The starting design is a 120-residue nanobody that sits across helix, strand and loop residues of its target, a STAS domain-containing protein from the FCB group.

Target sequence: MYMAMNERMVNGVMVIELSGKFLNDPQVSDFVDRFSDLKESGAYKVVTDLGGVNYISSAGVGALVGGAKSLREDSGDLKLANLSERTENVLISRLGSVFNIFHTVDEAVNSF

Starting nanobody: QVQLQESGGGLVQPGGSLRLSCAASGSSFRIFAMGWYRQTPGNQRELVATINDEGHTLYADSLKGRFTISRENAENTVYLQMNSLKPEDTAIYYCKYVVVDYRGRLVDYWGQGTQVTVSS

Computed backbone of the complex, before any changes:
Amino acid sequence: MYMAMNERMVNGVMVIELSGKFLNDPQVSDFVDRFSDLKESGAYKVVTDLGGVNYISSAGVGALVGGAKSLREDSGDLKLANLSERTENVLISRLGSVFNIFHTVDEAVNSF
Amino acid sequence: QVQLQESGGGLVQPGGSLRLSCAASGSSFRIFAMGWYRQTPGNQRELVATINDEGHTLYADSLKGRFTISRENAENTVYLQMNSLKPEDTAIYYCKYVVVDYRGRLVDYWGQGTQVTVSS
């Protein structure tokens, strides 16, 4: 399995747990489809838990950027949490100002 | 387990009104969101309206102003008031509940659907 997603609610915040490889299709398409469904249901405060993600493609990064932009239009946000040191270095060096990034899921949830 | 009871569909003339309702019952569940979707033959199910546990509503752009979603907190019931109905509103209408189970996990429940027919 290249990527798995699990969703849960934590104190009014939607936590989407991702694990595996966040590649092009179908992994990116599956995320985009489910994210859209959750937003339709009224999820504005979202944390993506990346602790299980060992690789993320440029399409995967784009999906996260798109998600963050989409939620910010409705006074929400898509925050990132629990990145591996390697993944964090890559994302922060390229996109540090785009995302709100936290060391733990709890810190990200509490920031809302 | 969550059990859904839909009502309010039927045949109505153009310009008429219908009120759909969908009630959820069962034990040990919390509702995050409720909503209505509709489907015509040969097409994908499309959003009509949703309402979440904070009262925030979202409508398909083309339906805003004619349809109103509301919820009754004490009864775990969602309503769809449909006014100024047009033939193109003819579809099967499905309620959807997004429920948080005792473990915090999300579970989607769909109703069986109720037919709405707008015809002279």
């Amino acid at each position: 399995m290249y990527m798995a997603m699990n969703e849960r609610m934590v104190n009014g915040v939607m936590v989407i747990e991702l694990s595996g490889k966040f590649l092009n299709d179908p992994q990116v398409s599956d995320f985009v489809d489910r994210f859209s469904d959750l937003k339709e249901s009224g999820a504005y405060k979202v944390v993506t838990d990346l602790g299980g993600v060992n690789y993320i493609s440029s399409a995967g990064v784009g999906a996260l950027v798109g998600g963050a932009k989409s939620l910010r239009e409705d006074s929400g946000d898509l925050k990132l949490a629990n990145l591996s040191e390697r993944t964090e270095n890559v994302l922060i060096s390229r996109l540090g100002s785009v995302f709100n990034i936290f060391h733990t899921v709890d810190e990200a949830v509490n920031s809302f | 387990q969550v059990q859904l009871q839909e009502s309010g569909g039927g045949l109505v003339q153009p310009g008429g009104s219908l009120r759909l309702s969908c009630a959820a019952s069962g034990s040990s569940f919390r509702i995050f969101a409720m909503g209505w979707y509709r489907q015509t033959p040969g097409n994908q199910r499309e959003l009509v309206a949703t309402i979440n546990d904070e009262g925030h509503t979202l409508y398909a752009d083309s339906l805003k102003g004619r349809f109103t979603i509301s919820r009754e907190n004490a009864e775990n019931t969602v309503y769809l008031q449909m006014n100024s109905l047009k033939p193109e509103d003819t579809a099967i209408y499905y309620c959807k509940y997004v429920v948080v189970d005792y473990r915090g996990r999300l579970v989607d429940y769909w109703g069986q659907g109720t037919q709405v027919t707008v015809s002279s």

All structures and binding effects described here come from computation rather than experiment.

In CDR1, F32 rests against target M9, M14, S41 and A43, and A33 touches target S41. CDR2 follows the target's E40 to Y44 stretch with hydrogen bonds from T50, N52 and H56, while framework Y37 and L47 also meet target E40. CDR3 lays V100, G104 and L106 against the target strand carrying M9. Binder D108 forms a salt bridge with target R34, which also lies near the like-charged binder K96. Numbering is sequential along each chain, not an antibody scheme. Each round starts from the best design so far, called the parent.

Round 1 changes H to R at position 56 and D to E at position 108, and ranks about level with the parent. In CDR2, arginine still leans on target Y44 but trades histidine's hydrogen bond to it for one to the target D74 backbone, while binder E54 picks up Y44. In CDR3, the longer acid keeps the salt bridge to target R34. Neither change is kept.

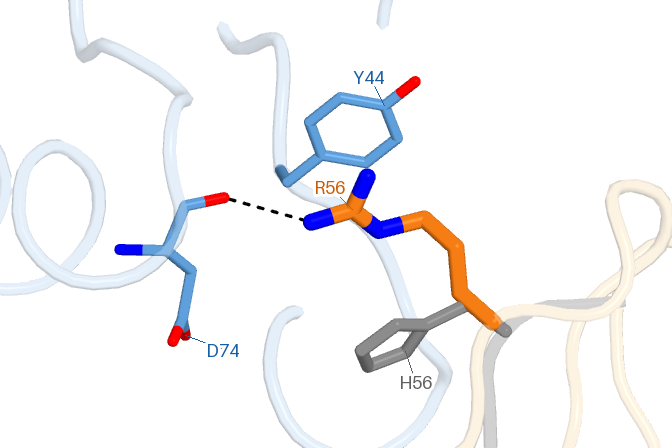
H to R at position 56 near target Y44 and D74, with the old side chain gray, the new one orange and target residues blue. Only one of the repeated predictions is pictured each time, with dashes for its possible hydrogen bonds; the discussion ignores those that don't recur across predictions.

Round 2, F to Y at position 32, leaves the ranking essentially unchanged. The ring still covers target M9, M14 and S41, and the tyrosine hydrogen bonds to the backbone of target G42 and A43. Binder N52 loses its packing on target G42, however, and H56 lets go of target Y44, so the effects may cancel. The parent stays.

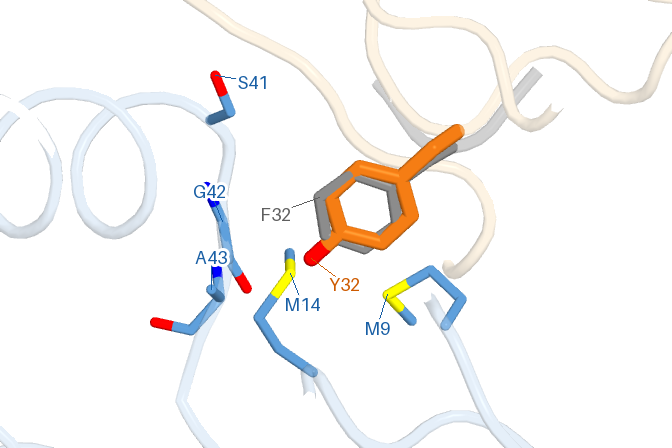
F to Y at position 32 among target M9, M14, S41, G42 and A43.

In round 3, F to T at position 32 brings no clear predicted gain or loss. The small threonine only grazes target M9 and S41, and binder T50, H56 and D108 each lose a polar contact. New contacts may compensate: binder E54 pairs with target K45, and V98 settles against target S41. Phenylalanine is retained.

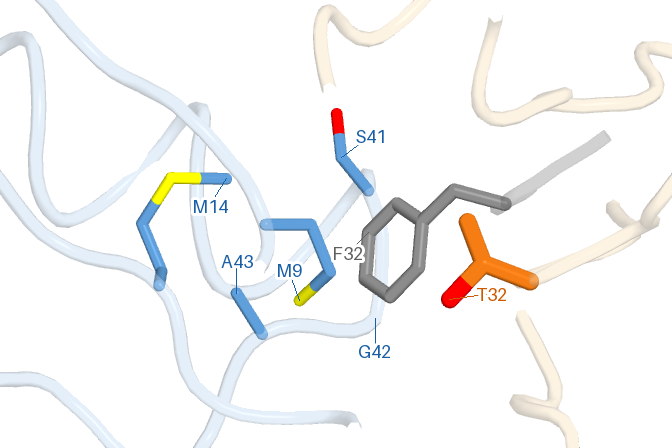
F to T at position 32, with target M9, M14 and S41 to A43.

Round 4 changes E to S at position 54 and is predicted to destabilize the complex. Neither residue holds a steady target contact from this CDR2 position, so the contacts do not explain the loss. Glutamate stays.

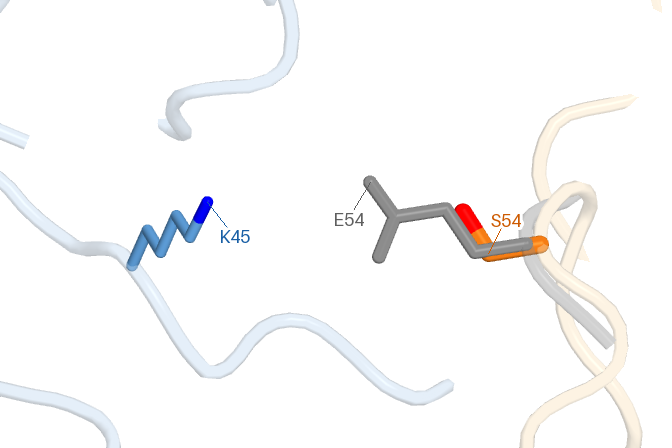
E to S at position 54, shown with target K45.

Round 5 combines F to D at position 32 with E to G at position 54, and ranks far lower. The variant cannot be placed reliably on the target. A charge where the ring met two methionines is plausibly costly, but position 54 has already proved sensitive, so the blame cannot be assigned. Both changes are dropped.

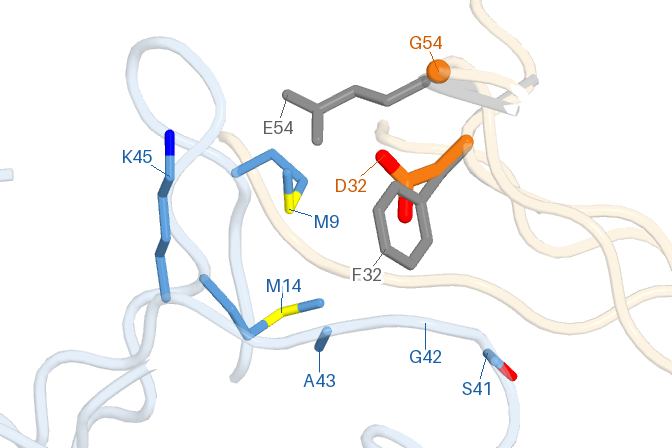
F to D at position 32 and E to G at position 54, overlaid on the parent's pose with target M9, M14, S41 to A43 and K45.

Round 6, T to Q at position 50, gives a large predicted loss and is discarded. The CDR2 threonine lies against target E40 and hydrogen bonds to its backbone. With glutamine no dependable binding arrangement emerges, perhaps because the longer side chain cannot fit where a short hydroxyl group reaches the main chain.

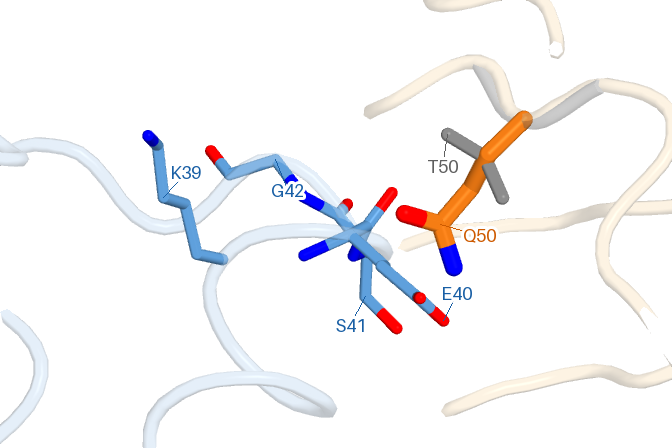
T to Q at position 50, overlaid on the parent's pose beside target K39 to G42.

Round 7 changes H to R at position 56 alone, and ranks higher. As in round 1, arginine lies on target Y44 and reaches the target D74 backbone, while binder E54 gains a hydrogen bond to Y44. A long hydrogen bond donor seems to suit this spot, and the comparison suggests that glutamate at 108 cancels the benefit in round 1. The R56 design becomes the parent.

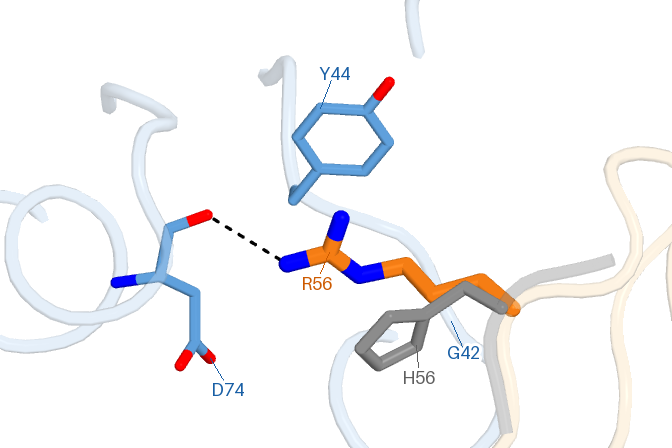
H to R at position 56, with target G42, Y44 and D74.

In round 8, F to G at position 32 is predicted to destabilize the complex greatly. The ring that covers target M9, M14, S41 and A43 is gone, and the binder's placement becomes uncertain. Since threonine is tolerated in round 3, the trouble may be the absence of any side chain, or a more flexible CDR1. The change is dropped.

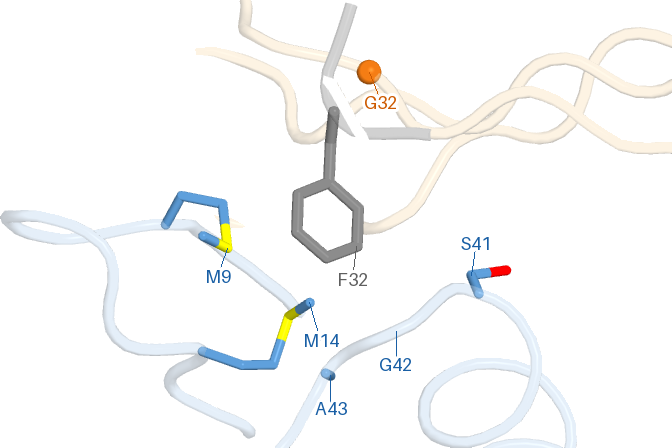
F to G at position 32, overlaid on the parent's pose with target M9, M14 and S41 to A43.

Round 9 changes V to G at position 100 and L to N at position 106, and ranks far below the parent. Glycine gives up valine's contact with target M9. Asparagine keeps the backbone hydrogen bond to target E7 that leucine makes in this parent, but touches target R8 instead of M14. Binder G104 also loses its backbone bond to target M9. CDR3 probably needs nonpolar side chains against these methionines, though the two changes cannot be separated. Neither is kept.

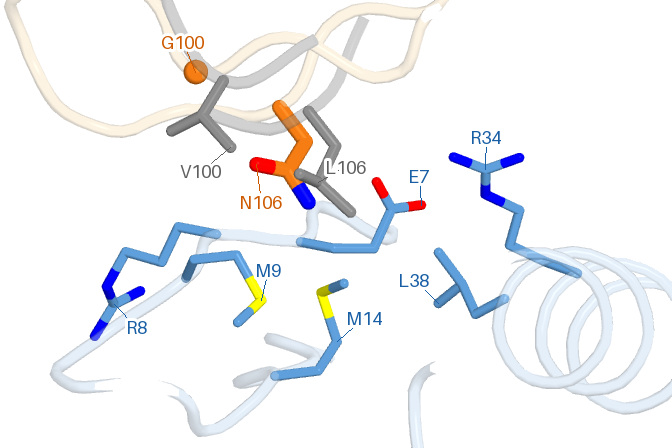
V to G at position 100 and L to N at position 106, with target E7 to M9, M14, R34 and L38.

Round 10 pairs F to Y at position 32 with E to I at position 54, for a large predicted loss. Tyrosine preserves most of the ring's contacts and bonds to the target A43 backbone, whereas isoleucine loses glutamate's hydrogen bond to target Y44. Binder T50 and N52 lose some packing, and a new salt bridge from binder R105 to target E17 does not rescue the design. Tyrosine's neutral result on the earlier parent points toward position 54 without proving it. The parent stands.

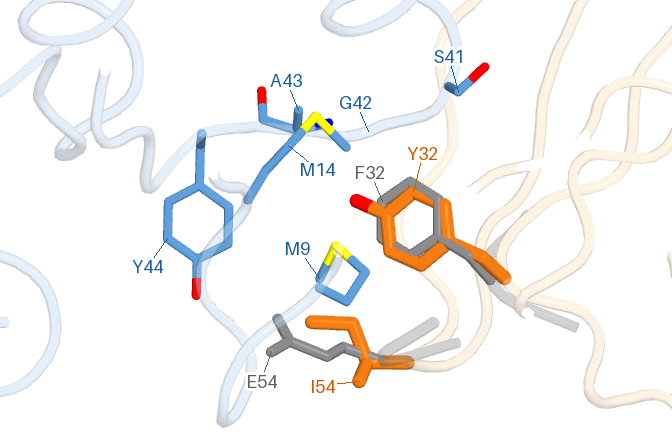
F to Y at position 32 and E to I at position 54, with target M9, M14 and S41 to Y44.

Round 11 changes A to S at position 33 and L to V at position 106, and is predicted to stabilize the complex. Serine keeps alanine's contact with target S41 and adds a hydrogen bond to its backbone. Valine, a residue well suited to strands, retains the backbone bond to target E7 and touches R8 and M9 as well as E7 and M14. Binder F32 also gains contact with target G42, and binder L58 with target E40. Either change could be responsible, and both pass into the new parent.

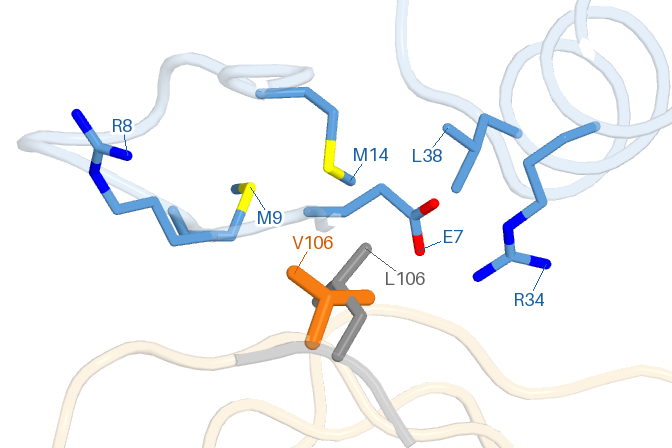
L to V at position 106, with target E7 to M9, M14, R34 and L38.

Round 12, R to K at position 30, ranks about the same and is not adopted. This CDR1 arginine only brushes target M9 and lysine makes no lasting contact, so little seems to depend on which basic residue sits here.

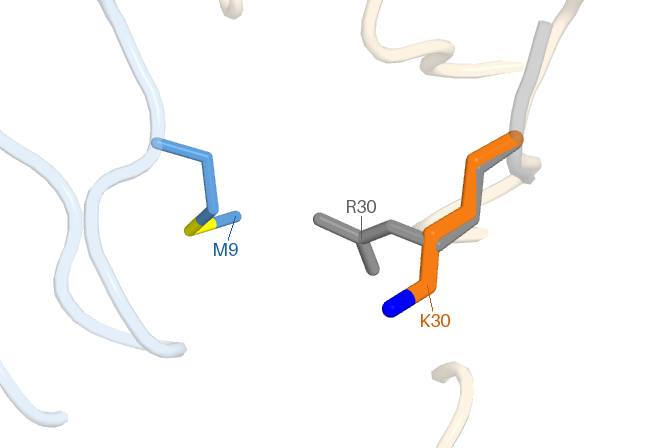
R to K at position 30 near target M9.

In round 13, L to A at position 58 is predicted to be roughly neutral. The CDR2 leucine rests on target E40, which alanine scarcely reaches. That contact appears to contribute little, and the parent is unchanged.

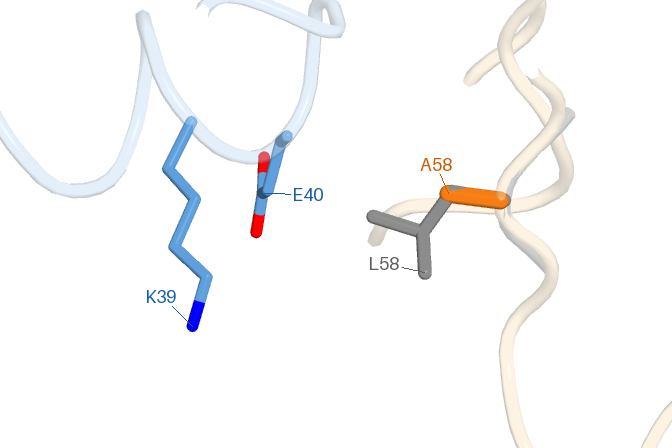
L to A at position 58 beside target K39 and E40.

Round 14 changes F to Q at position 32, L to K at position 58 and V to T at position 98, and ranks lower. Glutamine keeps only target M9 from the ring's broad footprint. Lysine lies along target K39 and E40 and forms a salt bridge with target D74, while position 98 in CDR3 skims target S41 either way. Lost packing at 32 may outweigh the new charge pair, but threonine sheds that packing without penalty in round 3, so the cause is uncertain. None of the changes is kept.

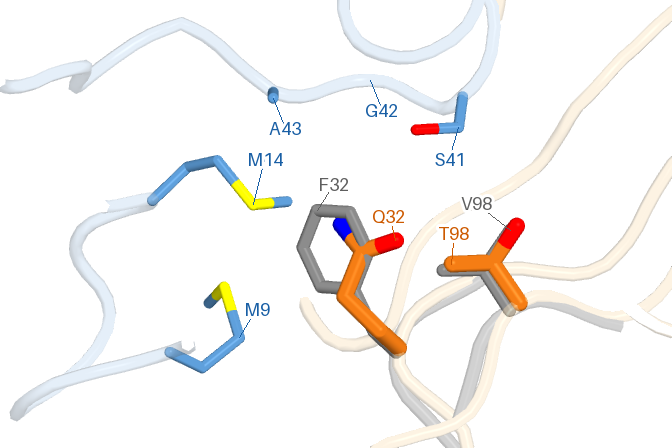
F to Q at position 32 and V to T at position 98, with target M9, M14 and S41 to A43.

Round 15 brings D to N at position 53, L to I at position 58 and V to I at position 100, for a predicted gain. Position 53 in CDR2 has no steady target contact before or after, and the isoleucines keep the existing partners, target E40 for 58 and target M9 for 100. The new contacts come from binder R56, which now rests on target G42 and forms a salt bridge with target D74. Removing a nearby negative charge or subtly reshaping the packing might favor that arrangement, but no single change can be credited. All three enter the parent.

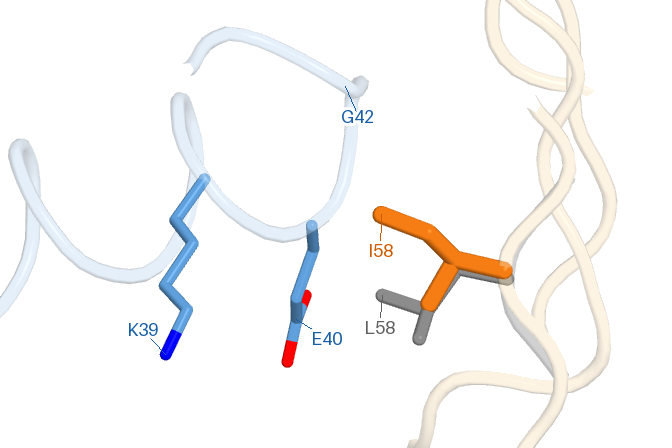
L to I at position 58, with target K39, E40 and G42.

Round 16 changes R to N at position 56 and D to F at position 108, and is predicted to destabilize the complex. The short, neutral asparagine loses target G42 and D74 and hardly reaches Y44, and binder N52 and E54 lose contacts too. Phenylalanine lies against target R34, D37 and L38 but cannot form aspartate's salt bridge. The added packing apparently fails to repay the lost charge pairs and the looser CDR2, and the parent stays.

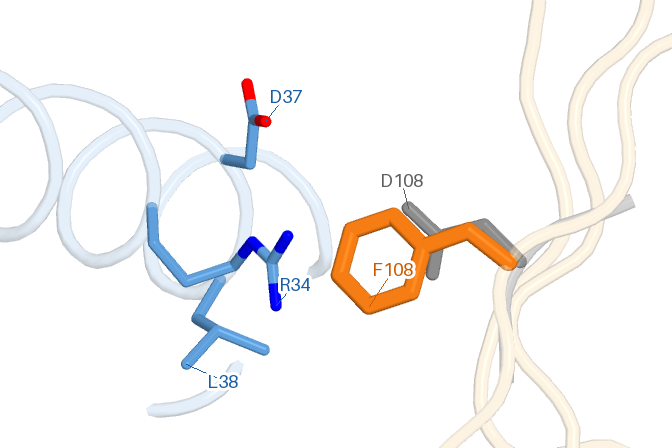
D to F at position 108 beside target R34, D37 and L38.

Round 17 combines S to T at position 33, G to Y at position 104 and R to N at position 105, and ranks lower. Each position keeps its contacts: 33 with target S41, 104 with the target M9 backbone, and 105 faintly with target E7 and R8. The losses appear in CDR2, where N52 and R56 come off target G42 and E54 stops packing against target Y44. A small shift of the binder is possible, though the contacts do not show which change would cause it. All three are dropped.

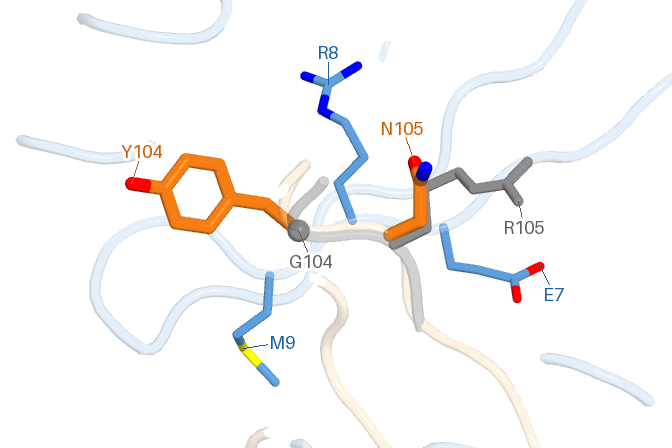
G to Y at position 104 and R to N at position 105, with target E7, R8 and M9.

Round 18, G to N at position 104, ranks alongside the parent and is not kept. The hydrogen bond to target M9 persists. It joins backbone to backbone, which probably explains why adding this side chain matters little.

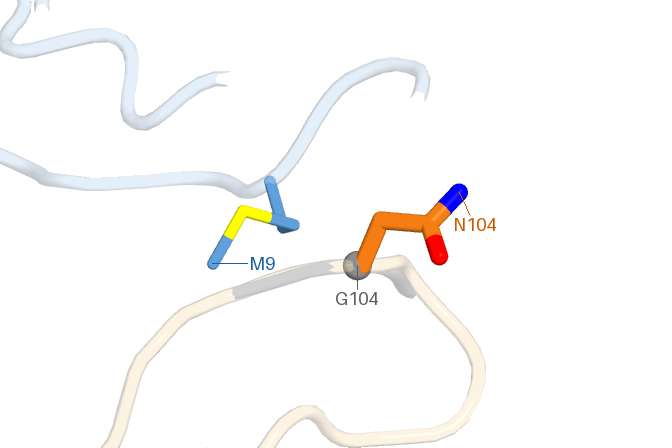
G to N at position 104 beside target M9.

The best design overall is the one from round 15, which ranks far higher than the start and has a confidently predicted interface. It carries A to S at position 33, D to N at 53, H to R at 56, L to I at 58, V to I at 100 and L to V at 106.

Final nanobody: QVQLQESGGGLVQPGGSLRLSCAASGSSFRIFSMGWYRQTPGNQRELVATINNEGRTIYADSLKGRFTISRENAENTVYLQMNSLKPEDTAIYYCKYVVIDYRGRVVDYWGQGTQVTVSS

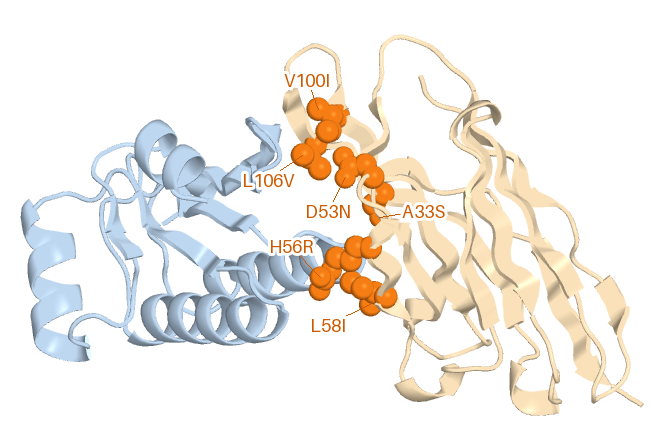
The whole final complex, with the target pale blue, the binder pale orange and the side chains that differ from the start as orange spheres.

The predictions favor a binder that covers target M9 and M14 with nonpolar side chains and pairs its CDR3 backbone with target E7 and M9. Binder F32, I100 and V106 supply the cover, and positions 104 and 106 the backbone bonds. Tyrosine or threonine is tolerated at 32 in the starting design, without improving it.

Along target E40 to G42, the favored residues are short and polar, able to hydrogen bond to the main chain: binder S33, T50 and N52, with framework Y37 and L47 also holding target E40. Charged side chains complete the modelled interface, with binder E54 at target Y44, R56 at target D74 and D108 at target R34. Of the retained changes, only R56 shows a predicted gain on its own. There is some freedom at binder positions 30, 58 and 104.

The predictions argue against glycine at 32, glutamine at 50 and replacing the glutamate at 54. With less certainty, because the changes come in combination, they also disfavor aspartate or glutamine at 32, stripping the nonpolar side chains from 100 and 106, and giving up the salt bridges at 56 and 108.